# Mutating a nanobody against a bacterial retroviral aspartyl protease

The target, a retroviral aspartyl protease from bacteria: MRDAQRFSFTEGFDAFGVPDALPQMPLNLIYLGSELEVLALLDTGASVNVLPYNVGLQLGAVWEEQTTSVTLAGNLASVEARGLLVSAQIGNFDPVRLVFAWSQSDEAPLLLGRMNFFLEFDVCFYRSQLIFEVRPKLQNGL

The starting nanobody, numbered sequentially rather than by an antibody scheme: QVQLVETGGGLVQPGGSLRLSCTASGFTLNYFPMTWYRQAPGKQRELVAVIRPVGDTTNYTDSVRGRFTISRDNTKNMVYLQMNSLKPEDTAVYYCNVMYILSWGQGTQVTVSS

A model of the two together, with the target as the first chain:
């Protein structure tokens, strides 16, 4: 079993603007040679990873070049989203390919969700200690 | 490259006021939520305030609500923190940050002492 990496819950404002300690994880996004270090919320309630419009632009993605349409739930359903495949570096782990729903909304949150972050990693939340641990699943072939 | 430069810190007596400024470059400020954090010696970095791009909606941690005001000037790519009724507990290095992007400046020291 690969070693886990430990992260602290950090203060942020939740989706309702209320201050809370949140499981926000730093990661380095890599797209076509460009790199951007971001802070993303781990959200088991999210069906997919979500990337805000402006973050994708900062990473160097071109909206018109992404052709896979994605429909998001809730408040984001009225705004177009397109799939964006990005390499991610988390801590000392080997890089992983993450698929984001790149939302055409600057108000979209930066989320890591069930498809595909939680498919690639196991996570343990220790809310009373304000830490969480992330470990890659064993990869026999990928 | 995203760069953030904080200014406006200093030494002030309890009950005084300071205005912090954050100059941003490498991105267009008005498309990102912007935040202020602070870090006192030996403590974890603490969220202070956020200003969101739509409607310039603001929020604050409870310990500063009613005393601090975050604002921005998109034409100058600047964010401000107006700090009134300062207390010794507000002593910290203050940092501005772009939400979602991990880029930190050197911060600006605020010291509140009698």
């Amino acid at each position: 079993m690969r070693d886990a990496q430990r992260f602290s819950f950090t203060e942020g404002f939740d989706a309702f603007g209320v201050p809370d300690a949140l499981p926000q994880m730093p990661l380095n996004l890599i797209y076509l040679g460009s790199e951007l270090e971001v802070l993303a919320l781990l959200d088991t309630g999210a069906s997919v990873n979500v990337l805000p419009y402006n973050v994708g632009l900062q990473l160097g993605a071109v909206w018109e070049e992404q052709t896979t349409s994605v429909t998001l739930a809730g408040n984001l359903a009225s705004v177009e989203a397109r799939g964006l495949l990005v390499s991610a570096q988390i801590g000392n782990f080997d890089p992983v390919r993450l698929v984001f729903a790149w939302s055409q909304s600057d108000e979209a949150p930066l989320l890591l969700g069930r498809m595909n972050f939680f498919l690639e990693f196991d996570v343990c939340f220790y809310r009373s200690q304000l830490i969480f641990e992330v470990r890659p699943k064993l990869q026999n072939g990928l | 490259q995203v760069q953030l430069v904080e200014t406006g810190g200093g030494l002030v007596q309890p009950g005084g006021s300071l205005r912090l400024s954050c100059t941003a470059s490498g991105f267009t400020l008005n498309y990102f939520p912007m935040t202020w954090y602070r870090q006192a010696p030996g403590k974890q970095r603490e969220l202070v305030a956020v200003i969101r791009p739509v409607g310039d909606t603001t929020n604050y941690t409870d310990s500063v609500r009613g005393r601090f005001t975050i604002s921005r000037d998109n034409t100058k790519n600047m964010v401000y923190l107006q700090m009134n009724s300062l207390k010794p507990e507000d002593t910290a290095v203050y940092y501005c940050n772009v939400m979602y992007i991990l880029s930190w400046g050197q911060g600006t020291q605020v010291t509140v002492s009698s």

All structures and binding effects described here were predicted by computer, not measured in a laboratory.

## Step 1: F32S

F32S, in the binder's CDR1, was predicted to strengthen binding greatly. The phenylalanine had rested against N54 and V55 on a target helix, whereas serine hydrogen-bonded to N54. A small polar group may fit beside that asparagine more easily than a bulky ring.

Elsewhere, binder R52 gained a salt bridge to target E107 and binder T61 met target E11, while backbone hydrogen bonds from binder G26, Y31 and L47 disappeared. The mutant became the running best.

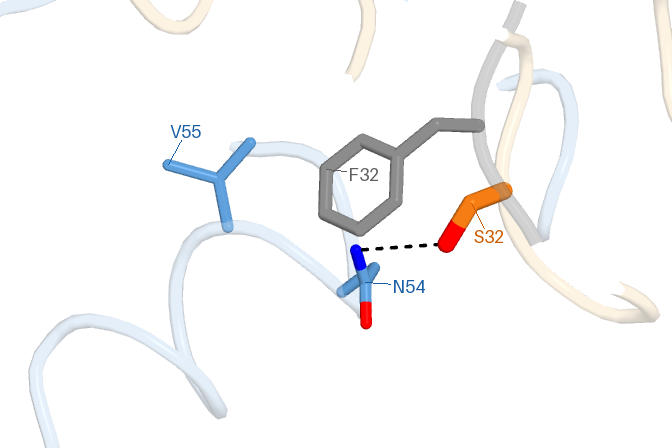
F32S beside target N54 and V55, with the old side chain in gray, the new one in orange and target residues in blue. Here and below, any dashes link polar atoms that lie close in one sampled model; the discussion ignores those that don't recur across predictions.

## Step 2: V50P

With V50P in CDR2, the modelled interface deteriorated sharply. Valine had leaned on target F13, but the proline variant could not be placed reliably on the target. Proline restricts the backbone and lacks an amide hydrogen, so it may have disturbed the local fold. Valine stayed.

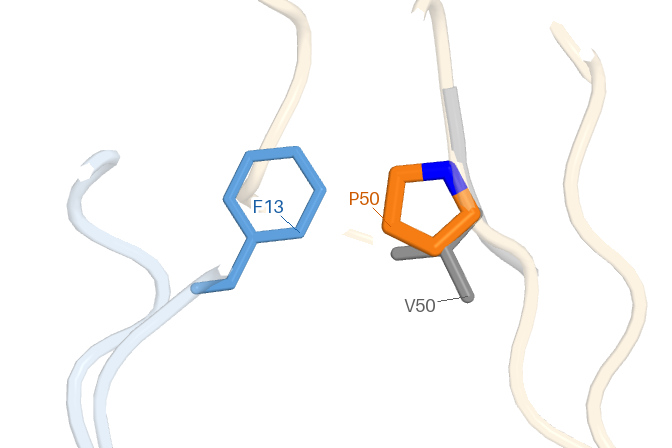
V50P near target F13, with the variant laid onto the earlier design's pose.

## Step 3: V54G

The CDR2 mutation V54G was expected to help. Valine had lain against target E107 and made a backbone hydrogen bond to it, while glycine only grazed target D106. Binder R52 lost its salt bridge, and the contacts of binder P53 with target E107 and binder T61 with target E11 went too.

In exchange, binder Y31 settled against Y53, N54 and L57 on the target helix. Removing a greasy side chain from beside an acidic loop may have let CDR1 seat better. G54 joined S32 in the running best.

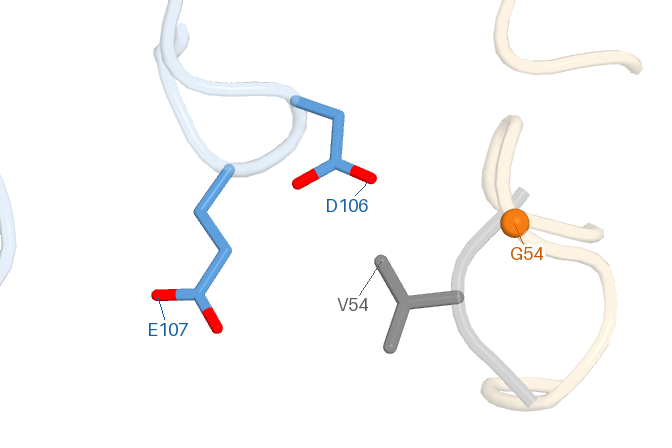
V54G beside target D106 and E107.

## Step 4: P53T

P53T, next door in CDR2, was predicted to weaken binding. Proline had sat against target D106. Threonine instead hydrogen-bonded to target E107 through both backbone and side chain, and the binder's R52 salt bridge returned. However, binder Y31 lost touch with target N54. The new polar contacts apparently did not make up for that loss or for proline's stiffness, and the mutation was dropped.

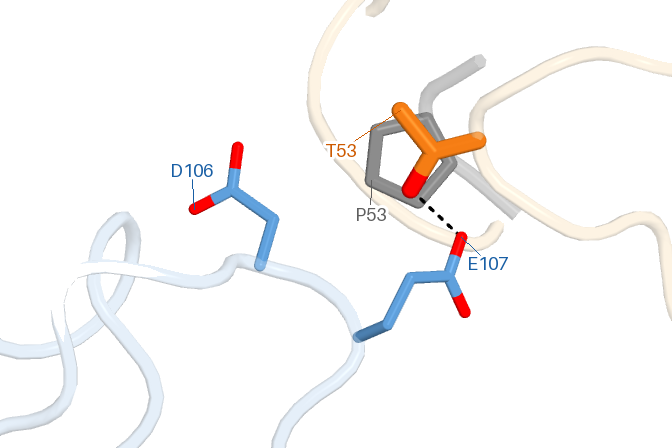
P53T with target D106 and E107.

## Step 5: R52K

R52K left predicted binding essentially unchanged. This CDR2 arginine had touched target E107 and hydrogen-bonded to the backbone of target D106. Lysine traded that hydrogen bond for a salt bridge to E107, and binder G26 and N59 gained hydrogen bonds to target Q58 and G17, respectively. Either long, positive side chain seems to suit the acidic loop. The running best kept arginine.

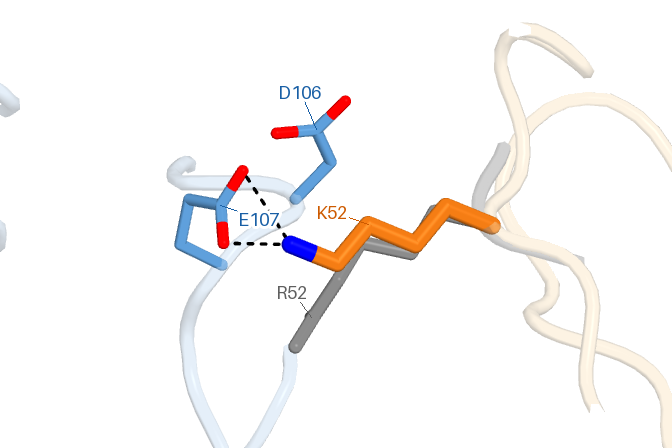
R52K next to target D106 and E107.

## Step 6: P53A

The modelled interface deteriorated with P53A. Alanine preserved proline's contact with target D106, and binder R52 regained its salt bridge, but binder Y31 again parted from target N54. Since threonine had the same side effects, proline's value may lie more in shaping CDR2 than in what it touches. It was retained.

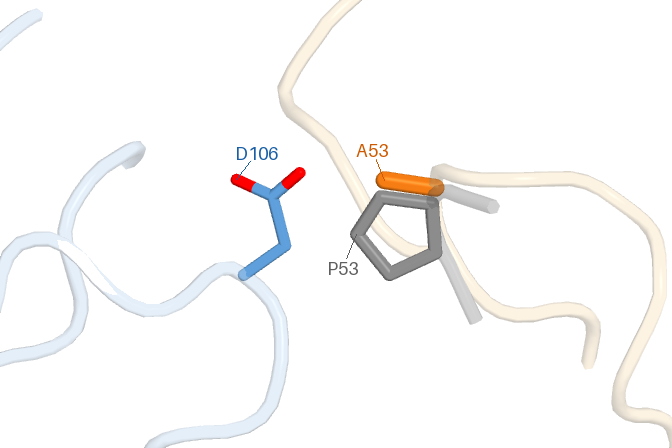
P53A next to target D106.

## Step 7: S32F

S32F, which restored the original CDR1 residue, was expected to hurt badly. Serine was by now only brushing target N54, and the phenylalanine variant yielded no trustworthy binding arrangement. That so light a contact mattered so much suggests that serine's main virtue is its size, perhaps leaving room for binder Y31 against the helix. S32 remained.

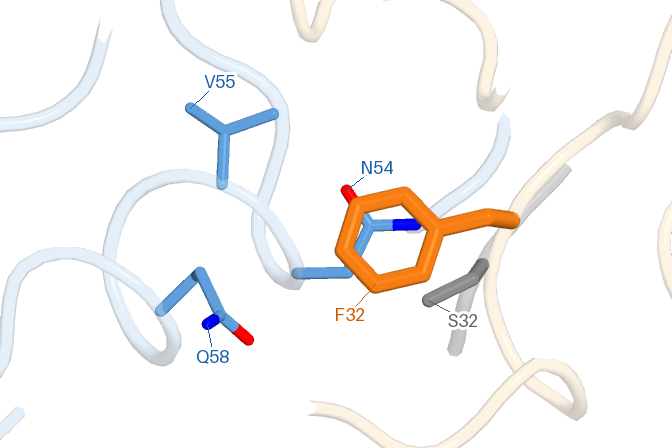
S32F near target N54, V55 and Q58.

## Step 8: Y100M

In CDR3, Y100M was predicted to diminish binding severely. The tyrosine had nestled against target P52, P109 and L110 while its backbone hydrogen-bonded to that of target L39. With methionine, the complex could not be modelled with confidence. A flexible hydrophobic chain is probably a poor substitute for a flat ring against those prolines. The mutation was discarded.

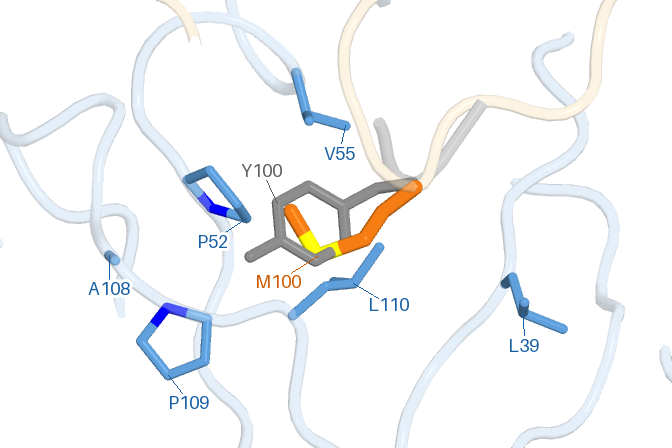
Y100M among target L39, P52, V55, A108, P109 and L110.

## Step 9: L102Q

L102Q, also in CDR3, was predicted to weaken binding drastically. Leucine had covered target P26, E37, V38 and L39, with a backbone-to-backbone hydrogen bond to E37. No dependable placement emerged for the glutamine variant. Its polar amide likely suits this largely nonpolar patch poorly, and the running best kept leucine.

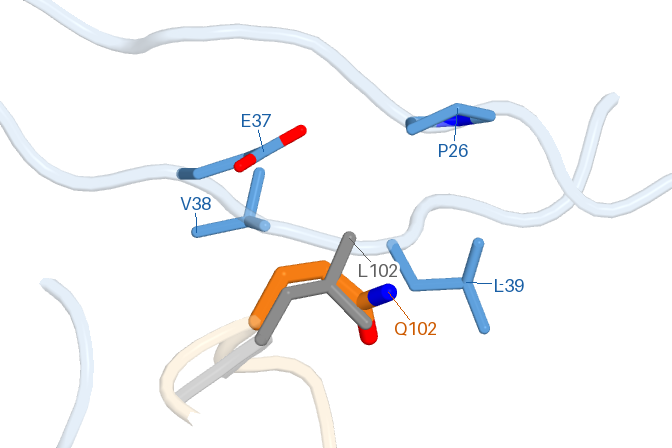
L102Q with target P26, E37, V38 and L39.

## Step 10: Y100S

Y100S was expected to do great harm to binding. As with methionine, the model found no convincing way to seat the binder. Serine keeps a hydroxyl but cannot span target P52, P109 and L110 as tyrosine had. Together, the two substitutions point to the aromatic ring as the important feature. Y100 stayed.

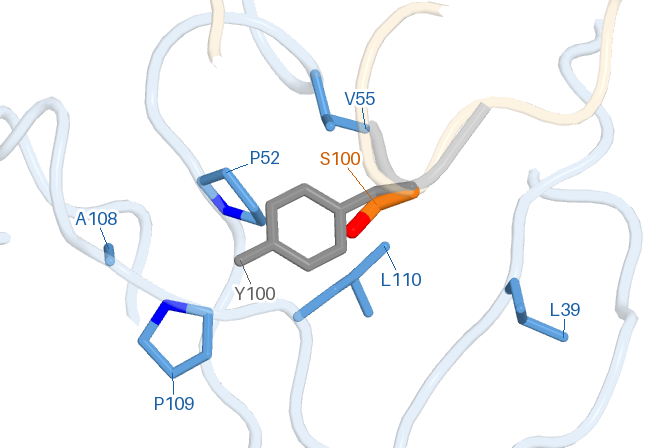
Y100S among target L39, P52, V55, A108, P109 and L110.

## Step 11: Y31G

The CDR1 mutation Y31G made the modelled interface deteriorate dramatically. Tyrosine had lain across target Y53, N54 and L57. Without it the binder shifted, leaving glycine in faint contact with target D106 and E107. Framework residue L47 also came away from target E11, G12 and F13. The ring therefore seems to help hold the whole binder in position, and it was kept.

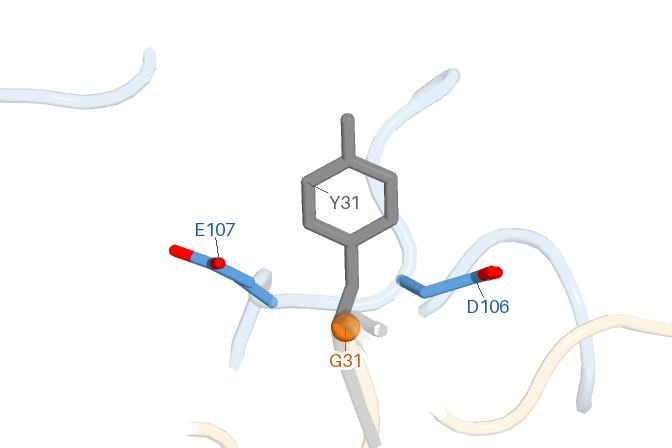
Y31G near target D106 and E107, with the old binder laid onto the new pose.

## Step 12: V50S

V50S was predicted to boost binding. Serine touched target F13 just as valine had, so the local contact does not explain the gain. Farther away, binder G26 recovered its backbone hydrogen bond to target Q58, and binder R52 its salt bridge to target E107. A smaller residue that, unlike proline, leaves the backbone free may have let the binder settle more closely. The running best now carried S32, S50 and G54.

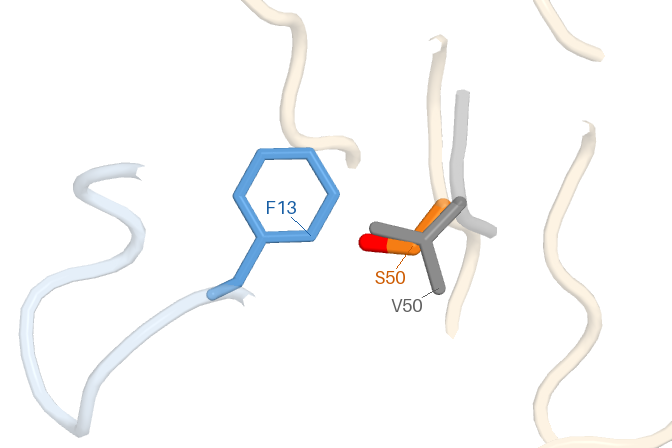
V50S beside target F13.

## Step 13: Y31W

Y31W was predicted to diminish binding steeply. Tryptophan kept tyrosine's contact with target Y53 but gave up N54 and L57 and reached D106 instead. Binder G26 lost its hydrogen bond to target Q58, and binder Y100 lost contact with target V55.

The variant did gain a hydrogen bond from binder S32 to target N54, and it separated the like charges of binder E46 and target E11, but neither rescued it. With glycine also unfavorable, the helix appears to want a ring of about tyrosine's size, so Y31 stayed.

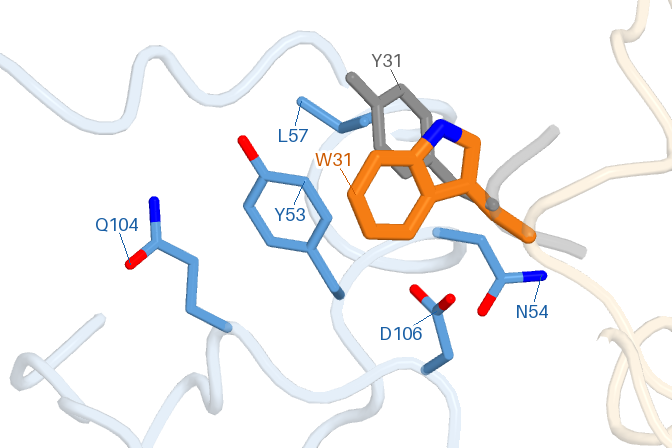
Y31W with target Y53, N54, L57, Q104 and D106.

## Step 14: P53F

P53F was expected to hurt considerably. Phenylalanine lay against target E107 rather than D106, putting a large nonpolar ring beside a negative charge. Binder S32 gained a hydrogen bond to target N54, but binder Y31 lost its contact there and binder Y100 left target V55. As with threonine and alanine, replacing proline seemed to unsettle the hold on the helix. The running best was unchanged.

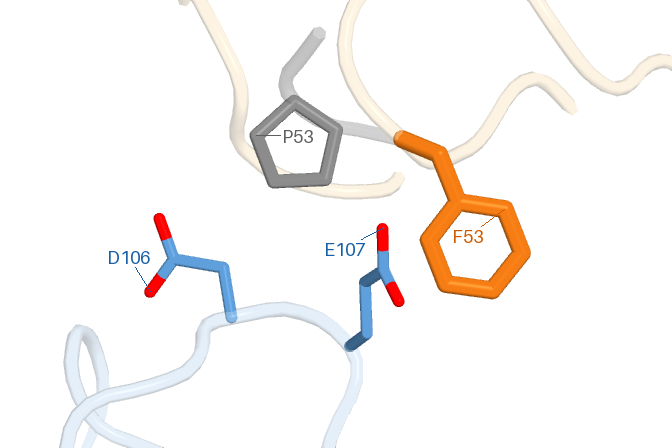
P53F beside target D106 and E107.

## Step 15: L102V

The modelled interface deteriorated markedly with L102V, conservative though the swap is. Valine kept the backbone hydrogen bond to target E37 and still touched E37 and V38, but it no longer reached P26 or L39. Taken with glutamine, this suggests that the site needs both nonpolar character and leucine's length. Valine was not adopted.

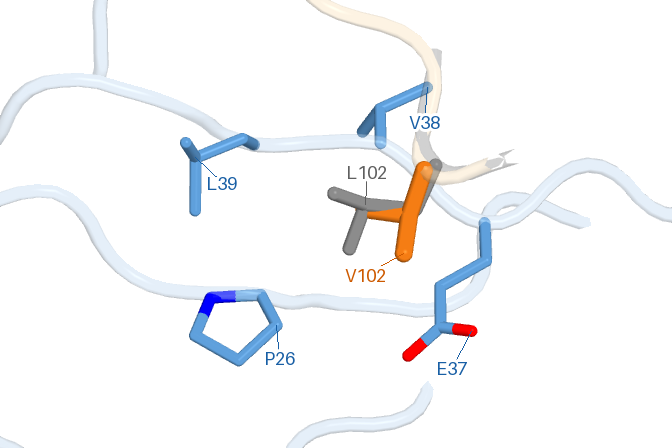
L102V with target P26, E37, V38 and L39.

## Step 16: G26N

G26N, in CDR1, was predicted to weaken binding. Glycine's backbone had hydrogen-bonded to target Q58, which asparagine merely skimmed. Binder F27 moved against Q58 and binder S32 hydrogen-bonded to target N54, but binder Y31 lost its hold on target Y53, N54 and L57. Glycine may allow a loop shape that keeps that tyrosine on the helix, and it was retained.

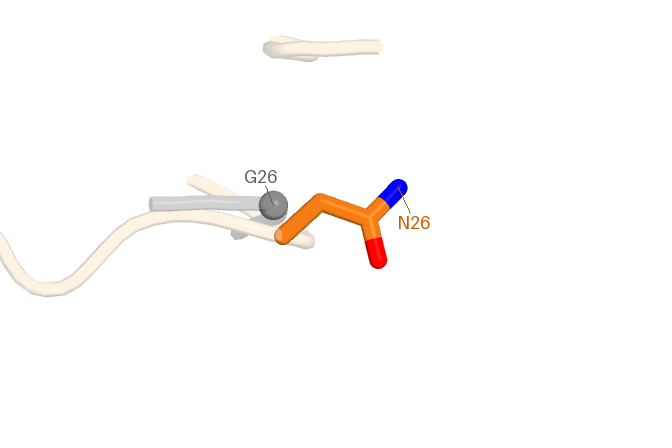
G26N, with no target residue close enough to be drawn.

## Step 17: S50N

S50N was expected to hurt. Asparagine touched target F13 as serine had, so the visible differences again lay in CDR1. Binder F27 took over from the G26 hydrogen bond at target Q58, and binder Y31 slipped off target Y53 and N54. Like valine, asparagine is larger than serine, which may tilt the binder unfavorably. Serine stayed.

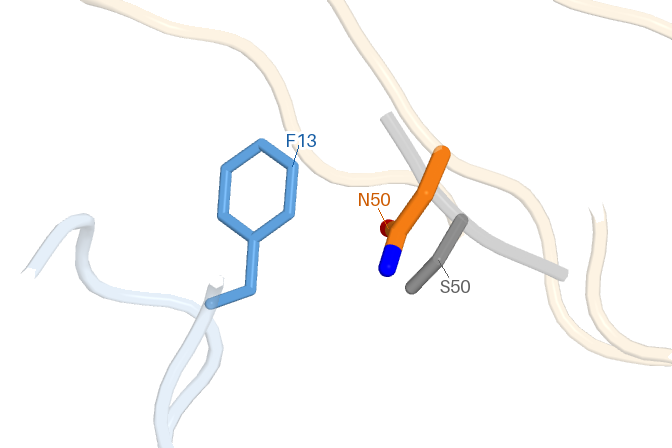
S50N beside target F13.

## The best design

The best design came from step 12 and combined F32S/V50S/V54G. It was predicted to bind far more strongly than the starting nanobody, with a confidently modelled interface.

Its sequence: QVQLVETGGGLVQPGGSLRLSCTASGFTLNYSPMTWYRQAPGKQRELVASIRPGGDTTNYTDSVRGRFTISRDNTKNMVYLQMNSLKPEDTAVYYCNVMYILSWGQGTQVTVSS

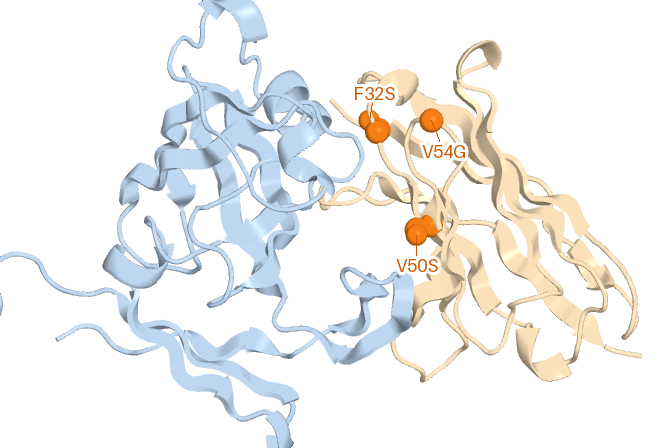
The final complex, with the target in pale blue, the binder in pale orange and the side chains that differ from the start as orange spheres.

## What this target wants from a binder

The predictions favor an interface carried by the binder's Y31, Y100 and L102. Y31 lies along the target helix at Y53, N54 and L57, where neither glycine nor tryptophan could replace it. Y100 sets its ring against target P52, V55, P109 and L110, and L102 supplies the nonpolar reach to span target P26 and E37 through L39. These two CDR3 residues also pair their backbones with the target's strand.

Around those anchors, the predictions favor small residues in the binder: serine at 32 beside target N54, serine at 50 against target F13, and glycine at 26 and 54. Facing the target's acidic D106 and E107, they favor proline at binder position 53 and a positive side chain at 52, whether arginine or lysine.

They argue against bulk at binder positions 32 and 53, proline at 50, loss of the ring at 100, and a shorter or polar residue at 102. Above all, they discourage trading away the fit of Y31 on the helix: new hydrogen bonds or a salt bridge never compensated in the variants that loosened it.